# Fitting an antibody to a TFAR19-like protein

An arginine stood in a loop just past the end of a target helix, with antibody loops gathered around it. The target was an Encephalitozoon cuniculi protein resembling the apoptosis-related TFAR19, and the binder was an antibody Fv. Every structure and outcome here was computed, not measured in an assay.

Target sequence: MDQSDELIRRILDERSLEALCTLKHINKEKGEGLQNMLVQHFYATRRPIVYDEYIEIAKKMEEKSSSPVVNFKRRGSFFDLDDI

Starting design: VH: QVQLVQSGGEVKKPGASVKVSCKASGYNFTNSAISWVRQAPGQGLEWMGWILPNTGLTNYEQKFQGRVTMTTDTSTGTAYMELRSLTSDDTAVYYCARMEFYPNILSPQDYMDVWGQGTTVTVSS VL: DIQLTQSPDSLAVSLGERATINCKSSQSLYFSYFGKYLLAWYQQKPGQPPKLLIYWASSRYSGVPDRFSGSGSGTDFTLTISSLQAEDVAVYYCQQSVSPDYTFGGGTKVDIK

Backbone model:
Amino acid sequence: MDQSDELIRRILDERSLEALCTLKHINKEKGEGLQNMLVQHFYATRRPIVYDEYIEIAKKMEEKSSSPVVNFKRRGSFFDLDDI
Amino acid sequence: QVQLVQSGGEVKKPGASVKVSCKASGYNFTNSAISWVRQAPGQGLEWMGWILPNTGLTNYEQKFQGRVTMTTDTSTGTAYMELRSLTSDDTAVYYCARMEFYPNILSPQDYMDVWGQGTTVTVSS
Amino acid sequence: DIQLTQSPDSLAVSLGERATINCKSSQSLYFSYFGKYLLAWYQQKPGQPPKLLIYWASSRYSGVPDRFSGSGSGTDFTLTISSLQAEDVAVYYCQQSVSPDYTFGGGTKVDIK
């Protein structure tokens, strides 16, 4: 288990952690990508991440992956969950 | 080889703006933050703000709020700092500096390990 | 903001002797998420950008000679040069990042006596 996995459990609220764990199970690559963005955000802000912030960061990841690349056509489909 | 290469020195009149560029190479630009630090002649280091390239999030020192804009272009790996409404008190060397992130180990972006060569901005009438 | 006060403002040390630089913060620099004091030390020679020496109060950055060491905890930190060399003539700055609003100390000029 790398150090960022231990850190992420300490910096996310329960709802965000469940959402991230679900995403990692569904798509490991996307889940690890989002986790890296969340950790970088924490390193910059020095503050734990609440669910509203989790959603905003997840949307930023989706915006980047939705630039003109072949793989994705729908905004939000990459890591949108029902409660995101 | 990790490098930050800044744009050349500039001479400006009071009231003008300056935009300094900082081209990063040799690492993944979005796996770090960029701080801007300035140093007036004979003075110490003054932190101006940072930007997080992966989201565009910025944090500016209070004295620069409203006068500074920090941006990045991730396609070229370049950071920019624009300072507006210049006065002679803004005469300084401006540095960009990387704050490194390693995703697989605890390596916070809390120290500036690579610095640009500096850009001298002179504000005179 | 977290204020950092360096002392002395300048010092002169004989070649091969020990130089000691202090940095005192207005509040603790302990960051519990990392279990570290988020204090860094930089060296700046005339006409050059600063160079990182020490991070997390006591961790030596890659390529930094063993004569440089950092110590301290809480609010009181020290940079020590165990045997001053000619190339160590510089200004030294401490810097905190426990807050997202970073601050530098005022600097300490080290010269050869």
């Amino acid at each position: 288990m790398d150090q960022s996995d231990e850190l992420i459990r300490r910096i996310l609220d329960e709802r965000s952690l469940e959402a991230l764990c679900t995403l990692k199970h569904i798509n490991k690559e996307k889940g690890e990508g989002l986790q890296n963005m969340l950790v970088q955000h924490f390193y910059a802000t020095r503050r734990p991440i609440v669910y509203d912030e989790y959603i905003e960061i997840a949307k930023k990841m989706e915006e980047k992956s939705s630039s003109p690349v072949v793989n994705f056509k729908r905004r939000g489909s990459f890591f949108d969950l029902d409660d995101i | 080889q990790v490098q930050l290469v800044q744009s050349g020195g500039e001479v400006k009149k009071p009231g003008a703006s300056v935009k300094v560029s900082c081209k990063a190479s040799g690492y993944n630009f979005t796996n770090s933050a960029i701080s801007w630090v300035r140093q007036a002649p004979g003075q110490g280091l003054e932190w101006m703000g940072w930007i997080l390239p992966n989201t565009g999030l910025t944090n500016y020192e209070q004295k620069f709020q409203g006068r500074v804009t920090m941006t990045t272009d991730t396609s070229t790996g370049t950071a920019y700092m624009e300072l507006r409404s210049l006065t002679s008190d803004d005469t300084a060397v401006y540095y960009c500096a990387r704050m490194e992130f390693y995703p697989n180990i605890l390596s916070p972006q809390d120290y500036m390990d690579v610095w640009g060569q500096g850009t001298t901005v002179t504000v005179s009438s | 903001d977290i204020q950092l006060t360096q002392s002395p403002d300048s010092l002169a040390v004989s070649l091969g002797e020990r130089a000691t630089i202090n940095c005192k913060s207005s509040q603790s620099l302990y960051f519990s998420y990392f279990g570290k004091y988020l204090l860094a030390w930089y060296q700046q020679k005339p006409g050059q950008p600063p160079k990182l020496l020490i991070y997390w109060a006591s961790s030596r950055y890659s390529g930094v000679p063993d004569r440089f060491s950092g110590s301290g905890s809480g609010t009181d930190f020290t940079l020590t040069i165990s045997s001053l060399q000619a190339e160590d003539v510089a200004v030294y700055y401490c810097q905190q990042s426990v807050s997202p609003d970073y601050t530098f100390g005022g600097g300490t000029k080290v010269d050869i006596k």

Numbering is sequential along each chain, and binder residues are marked VH or VL. The arginine, target Arg46, initially met VL Phe31, Ser97 and Pro100, while VH covered the preceding helix around target Gln40, Tyr43 and Ala44. Each round altered the running best, and only improvements were carried forward.

## The VH CDR3 loop

Round 1 changed VH asparagine 104 to valine, and the predicted result was essentially no change in binding. Asparagine had grazed target Asp2 and Gln3, and valine grazed only Gln3. So peripheral a side chain probably contributed little, whether polar or hydrophobic.

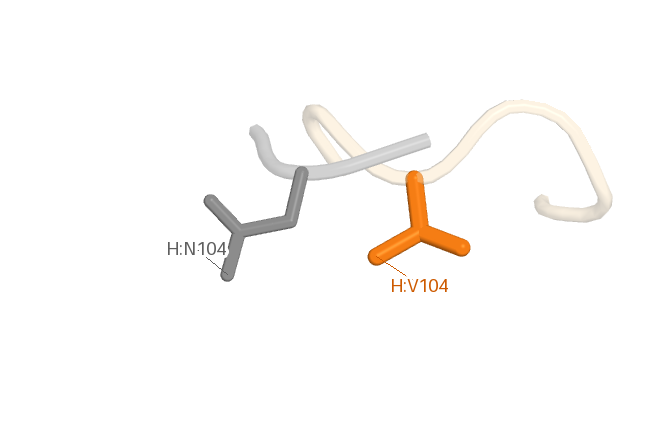
VH asparagine 104 to valine, old side chain gray and new orange, with no target residue (blue in other close-ups) near enough to draw. In every panel, a dashed line is a polar contact in that particular model; some don't hold up in repeat predictions, and the text doesn't count them.

In round 2, the binder bearing VH isoleucine 105 to tyrosine was predicted to engage the target about as tightly as the running best. Both residues merely brushed target Gln3 and Tyr43, so the added ring and hydroxyl found no new partner.

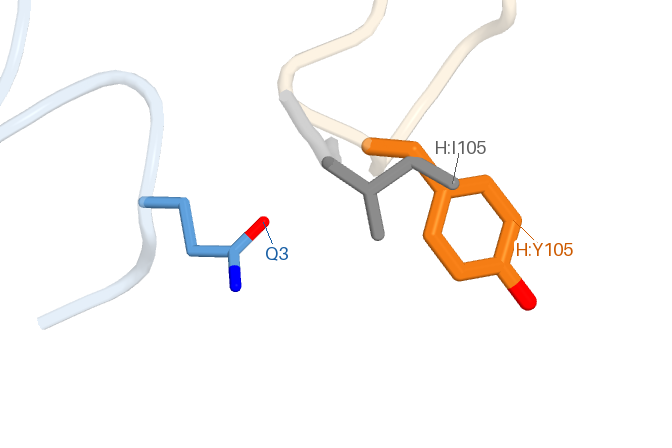
VH isoleucine 105 to tyrosine, with target Gln3.

In round 3, VH aspartate 110 to tryptophan weakened predicted binding. Aspartate had lightly touched target Arg46, whereas tryptophan lay against Arg46 and Tyr43 and hydrogen-bonded to the latter's backbone. Removing a negative charge near the arginine, along with contacts lost elsewhere to target Lys60 and Phe42, may have outweighed those gains.

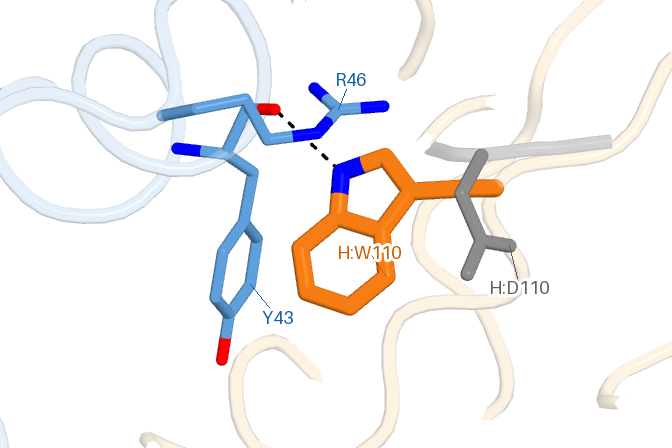
VH aspartate 110 to tryptophan, with target Tyr43 and Arg46.

## Around target Arg46 and Lys60

When the binder took on VL serine 97 to leucine in round 4, the result was a loss of predicted binding. The backbone hydrogen bond to target Arg46 survived and new contacts formed elsewhere, so the contacts did not explain the decline.

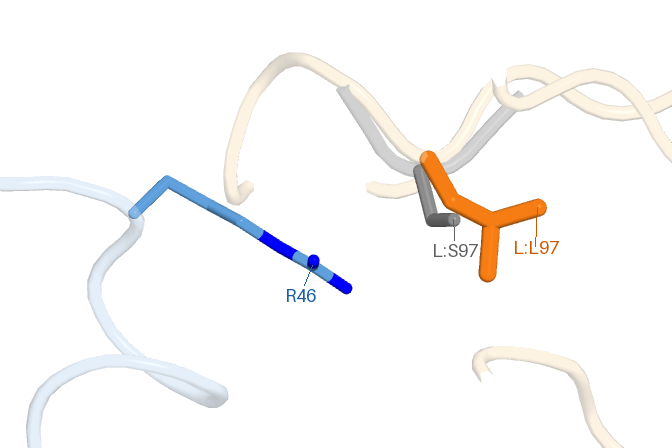
VL serine 97 to leucine, with target Arg46.

The round 5 binder, bearing VH threonine 55 to glutamate, was predicted to hold the target more tightly than the running best. Threonine had offered a backbone hydrogen bond to target Lys60. Glutamate rested against target Met37, His41 and Lys60, hydrogen-bonding to the histidine and forming a salt bridge with the lysine. Its reach and negative charge apparently suited this patch, and the design became the running best.

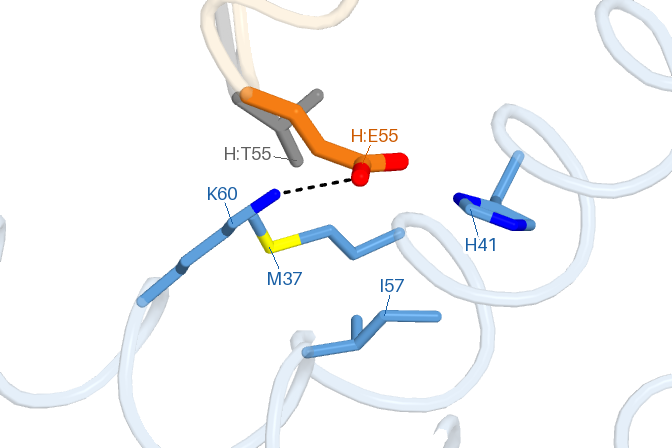
VH threonine 55 to glutamate, with target Met37, His41, Ile57 and Lys60.

In round 6, VL serine 97 to aspartate had no clear effect on computed binding. Aspartate kept the backbone hydrogen bond to target Arg46 and added a salt bridge, while VH Phe101 lost contact with target Val39. Charged groups must shed water to pair, a cost that may have cancelled the gain.

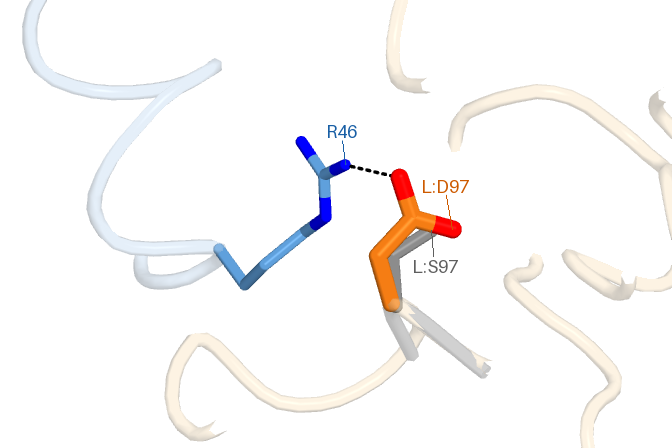
VL serine 97 to aspartate, with target Arg46.

Round 7 changed VL phenylalanine 31 to arginine, and the result was a large loss of predicted binding. The ring had lain against target Phe42 and Arg46, but its replacement put a positive charge beside Arg46. The pose shifted, and VL Tyr33 lost contacts with target Arg10 and Ile11. Repulsion and lost aromatic packing were the likely causes.

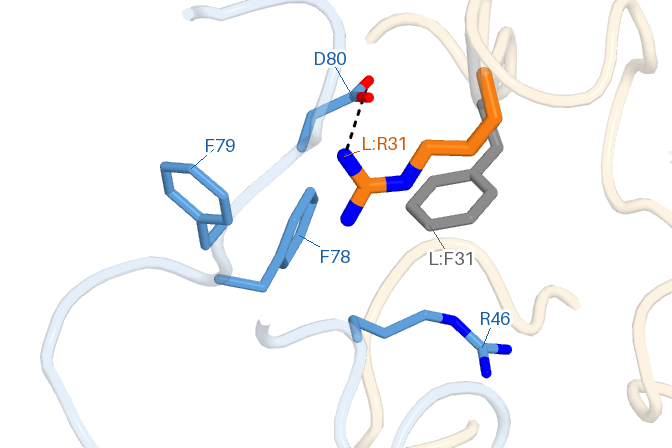
VL phenylalanine 31 to arginine, with target Arg46, Phe78, Phe79 and Asp80.

In round 8, the binder bearing VL serine 99 to isoleucine was modelled as binding far less tightly than the running best. Serine had skimmed target Arg46, and isoleucine made no lasting contact. That small difference did not explain so large a drop, particularly as VH Asp110 gained a salt bridge to the same arginine.

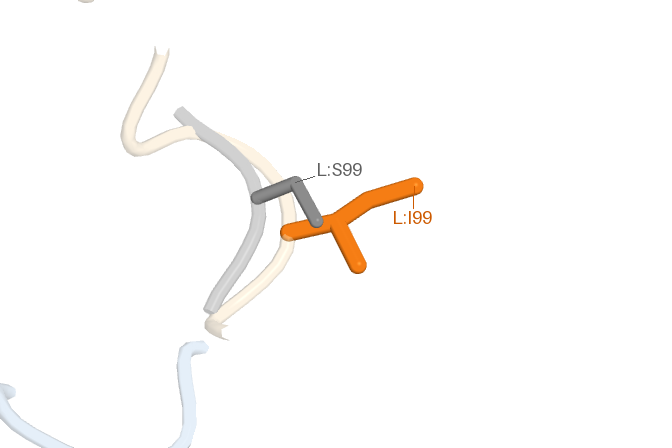
VL serine 99 to isoleucine, with no target residue near enough to draw.

In round 9, VH glutamate 55 to asparagine together with VH proline 108 to threonine greatly weakened predicted binding. Asparagine made only a backbone hydrogen bond to target Lys60, giving up the salt bridge and the contacts with Met37 and His41. Threonine lay against target Tyr43, as proline had. Losing the glutamate plausibly hurt, but a more flexible VH CDR3 could also have contributed.

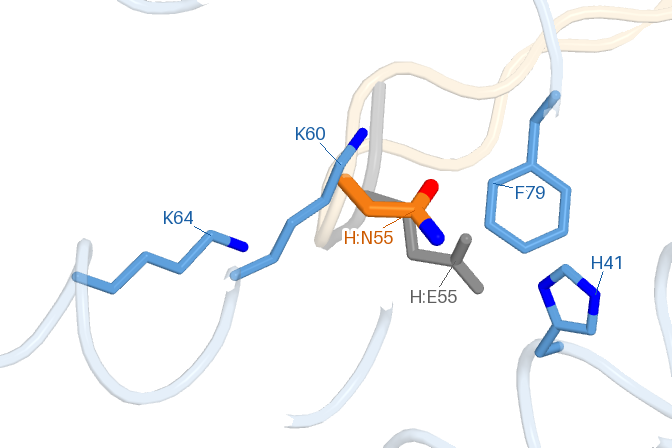
VH glutamate 55 to asparagine, with target His41, Lys60, Lys64 and Phe79.

## The helix face around target Gln40

When the binder took on VH phenylalanine 101 to isoleucine in round 10, predicted binding stayed about the same. Isoleucine lost the ring's contact with target Val39 but still covered Gln40 and Tyr43, suggesting that a smaller hydrophobic side chain sufficed.

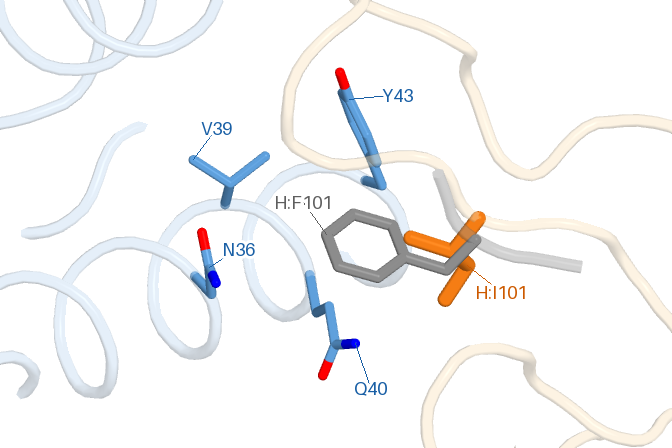
VH phenylalanine 101 to isoleucine, with target Asn36, Val39, Gln40 and Tyr43.

The round 11 binder, bearing VH asparagine 54 to isoleucine, was predicted to engage the target more tightly than the running best. Asparagine had hydrogen-bonded to target Gln40 and, through the backbone, to Lys64. Isoleucine settled against target Met37 and Gln40, and covering the methionine may have been worth more than a polar bond that water could replace. The substitution joined VH Glu55 in the running best.

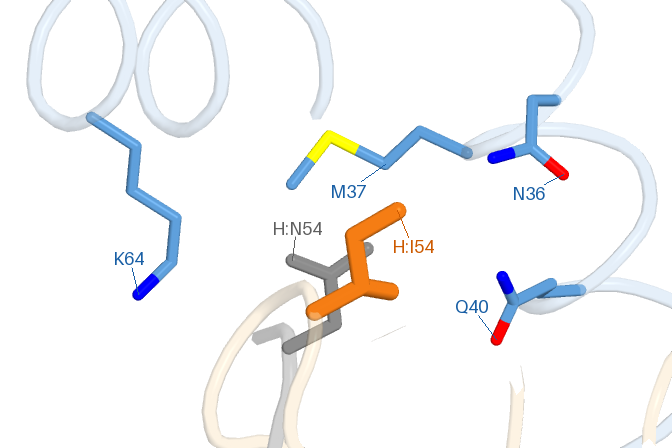
VH asparagine 54 to isoleucine, with target Asn36, Met37, Gln40 and Lys64.

In round 12, VH alanine 33 to leucine together with VH serine 107 to proline improved predicted binding. Alanine had made no lasting contact, whereas leucine reached target Ala44, and VH Leu52 shifted its contact there from target Gln40. Proline gave up serine's faint touch on target Tyr43 but may have stiffened the loop. Neither substitution could be credited alone, and both were carried forward.

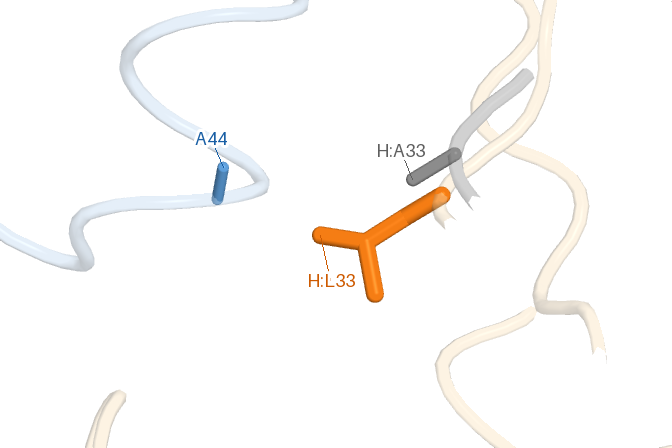
VH alanine 33 to leucine, with target Ala44.

## The VL rim and the aromatic contacts

Round 13 changed VL tyrosine 102 to leucine, and the computed result was about the same binding. Tyrosine had only grazed target Arg46, and leucine had no consistent partner, so little seemed to depend on that touch.

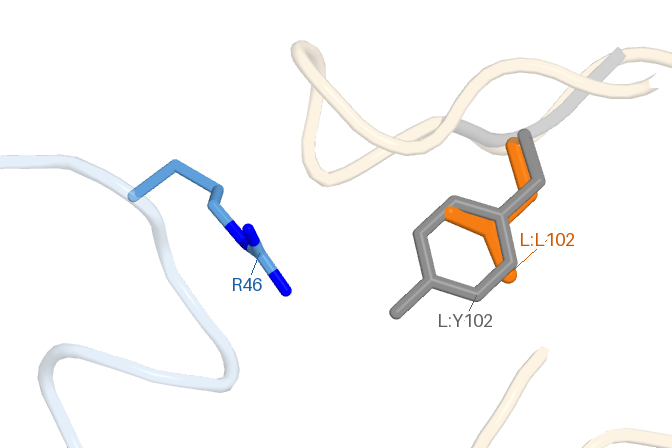
VL tyrosine 102 to leucine, with target Arg46.

In round 14, the binder bearing VL leucine 38 to glutamine was predicted to bind about as tightly as the running best. A glancing contact with target Arg46 became a hydrogen bond, while VH Leu52 lost contact with target Ala44. As in round 6, another polar partner for the arginine brought no net gain.

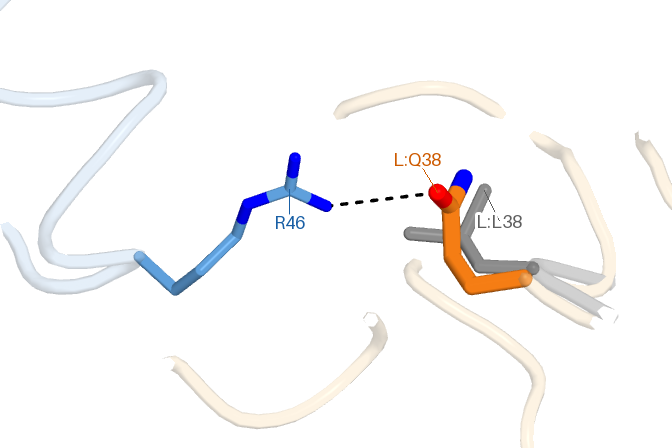
VL leucine 38 to glutamine, with target Arg46.

In round 15, VH phenylalanine 101 to leucine together with VL tyrosine 33 to isoleucine left predicted binding roughly unchanged. Leucine kept the backbone hydrogen bond to target Gln40 and the contact with Tyr43, but lost Ala44. Isoleucine stayed against target Arg10 and Phe42, without tyrosine's Ile11 contact or backbone bond to Arg10. The remaining hydrophobic contacts apparently sufficed.

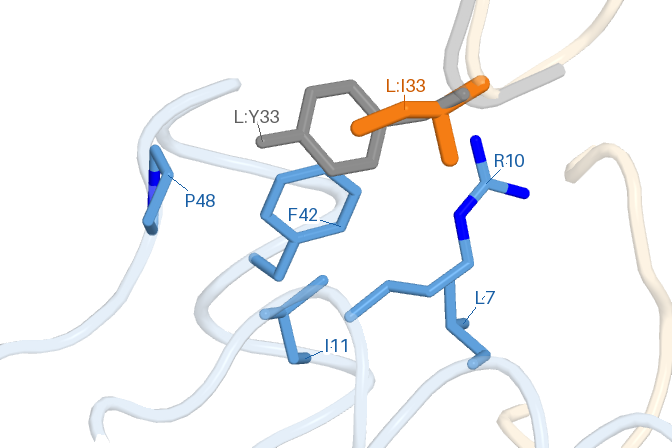
VL tyrosine 33 to isoleucine, with target Leu7, Arg10, Ile11, Phe42 and Pro48.

## The whole interface

The overall best came from round 12 and was predicted to bind far better than the start. Its substitutions all lay in VH: alanine 33 to leucine, asparagine 54 to isoleucine, threonine 55 to glutamate and serine 107 to proline.

Final design: VH: QVQLVQSGGEVKKPGASVKVSCKASGYNFTNSLISWVRQAPGQGLEWMGWILPIEGLTNYEQKFQGRVTMTTDTSTGTAYMELRSLTSDDTAVYYCARMEFYPNILPPQDYMDVWGQGTTVTVSS VL: DIQLTQSPDSLAVSLGERATINCKSSQSLYFSYFGKYLLAWYQQKPGQPPKLLIYWASSRYSGVPDRFSGSGSGTDFTLTISSLQAEDVAVYYCQQSVSPDYTFGGGTKVDIK

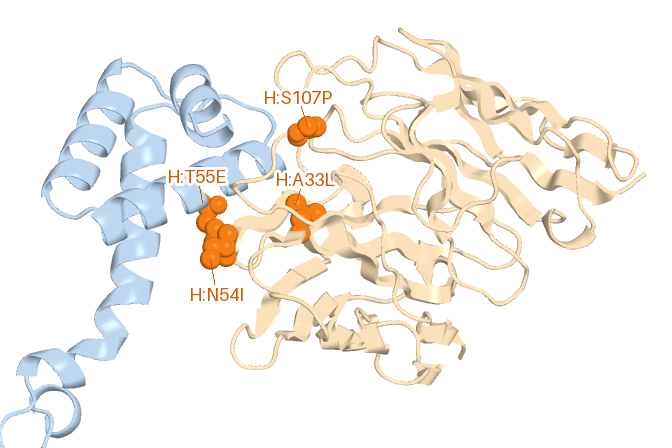
The final complex, target pale blue and binder pale orange, with side chains that differ from the start as orange spheres.

The predictions favored hydrophobic cover along the target helix, with a well-placed charge beside it. That meant isoleucine at VH 54 against target Met37, and glutamate at VH 55 reaching target His41 and Lys60. They also favored VH Leu33, beside target Ala44, and VH Pro107, tested only as a pair. VH Thr30 and Asn31 supplied hydrogen bonds to target Gln40, while VH 101 accepted aromatic or aliphatic side chains against target Tyr43.

Around target Arg46, the predictions favored keeping the aromatic VL Phe31, small polar residues at VL 97 and 99, and the acidic VH Asp110, which formed a salt bridge with it in the final design. They disfavored a positive charge at VL 31 and bulky hydrophobic residues at VL 97, VL 99 or VH 110, and they gave no reward for the extra polar bonds to the arginine from VL 38 or VL 97.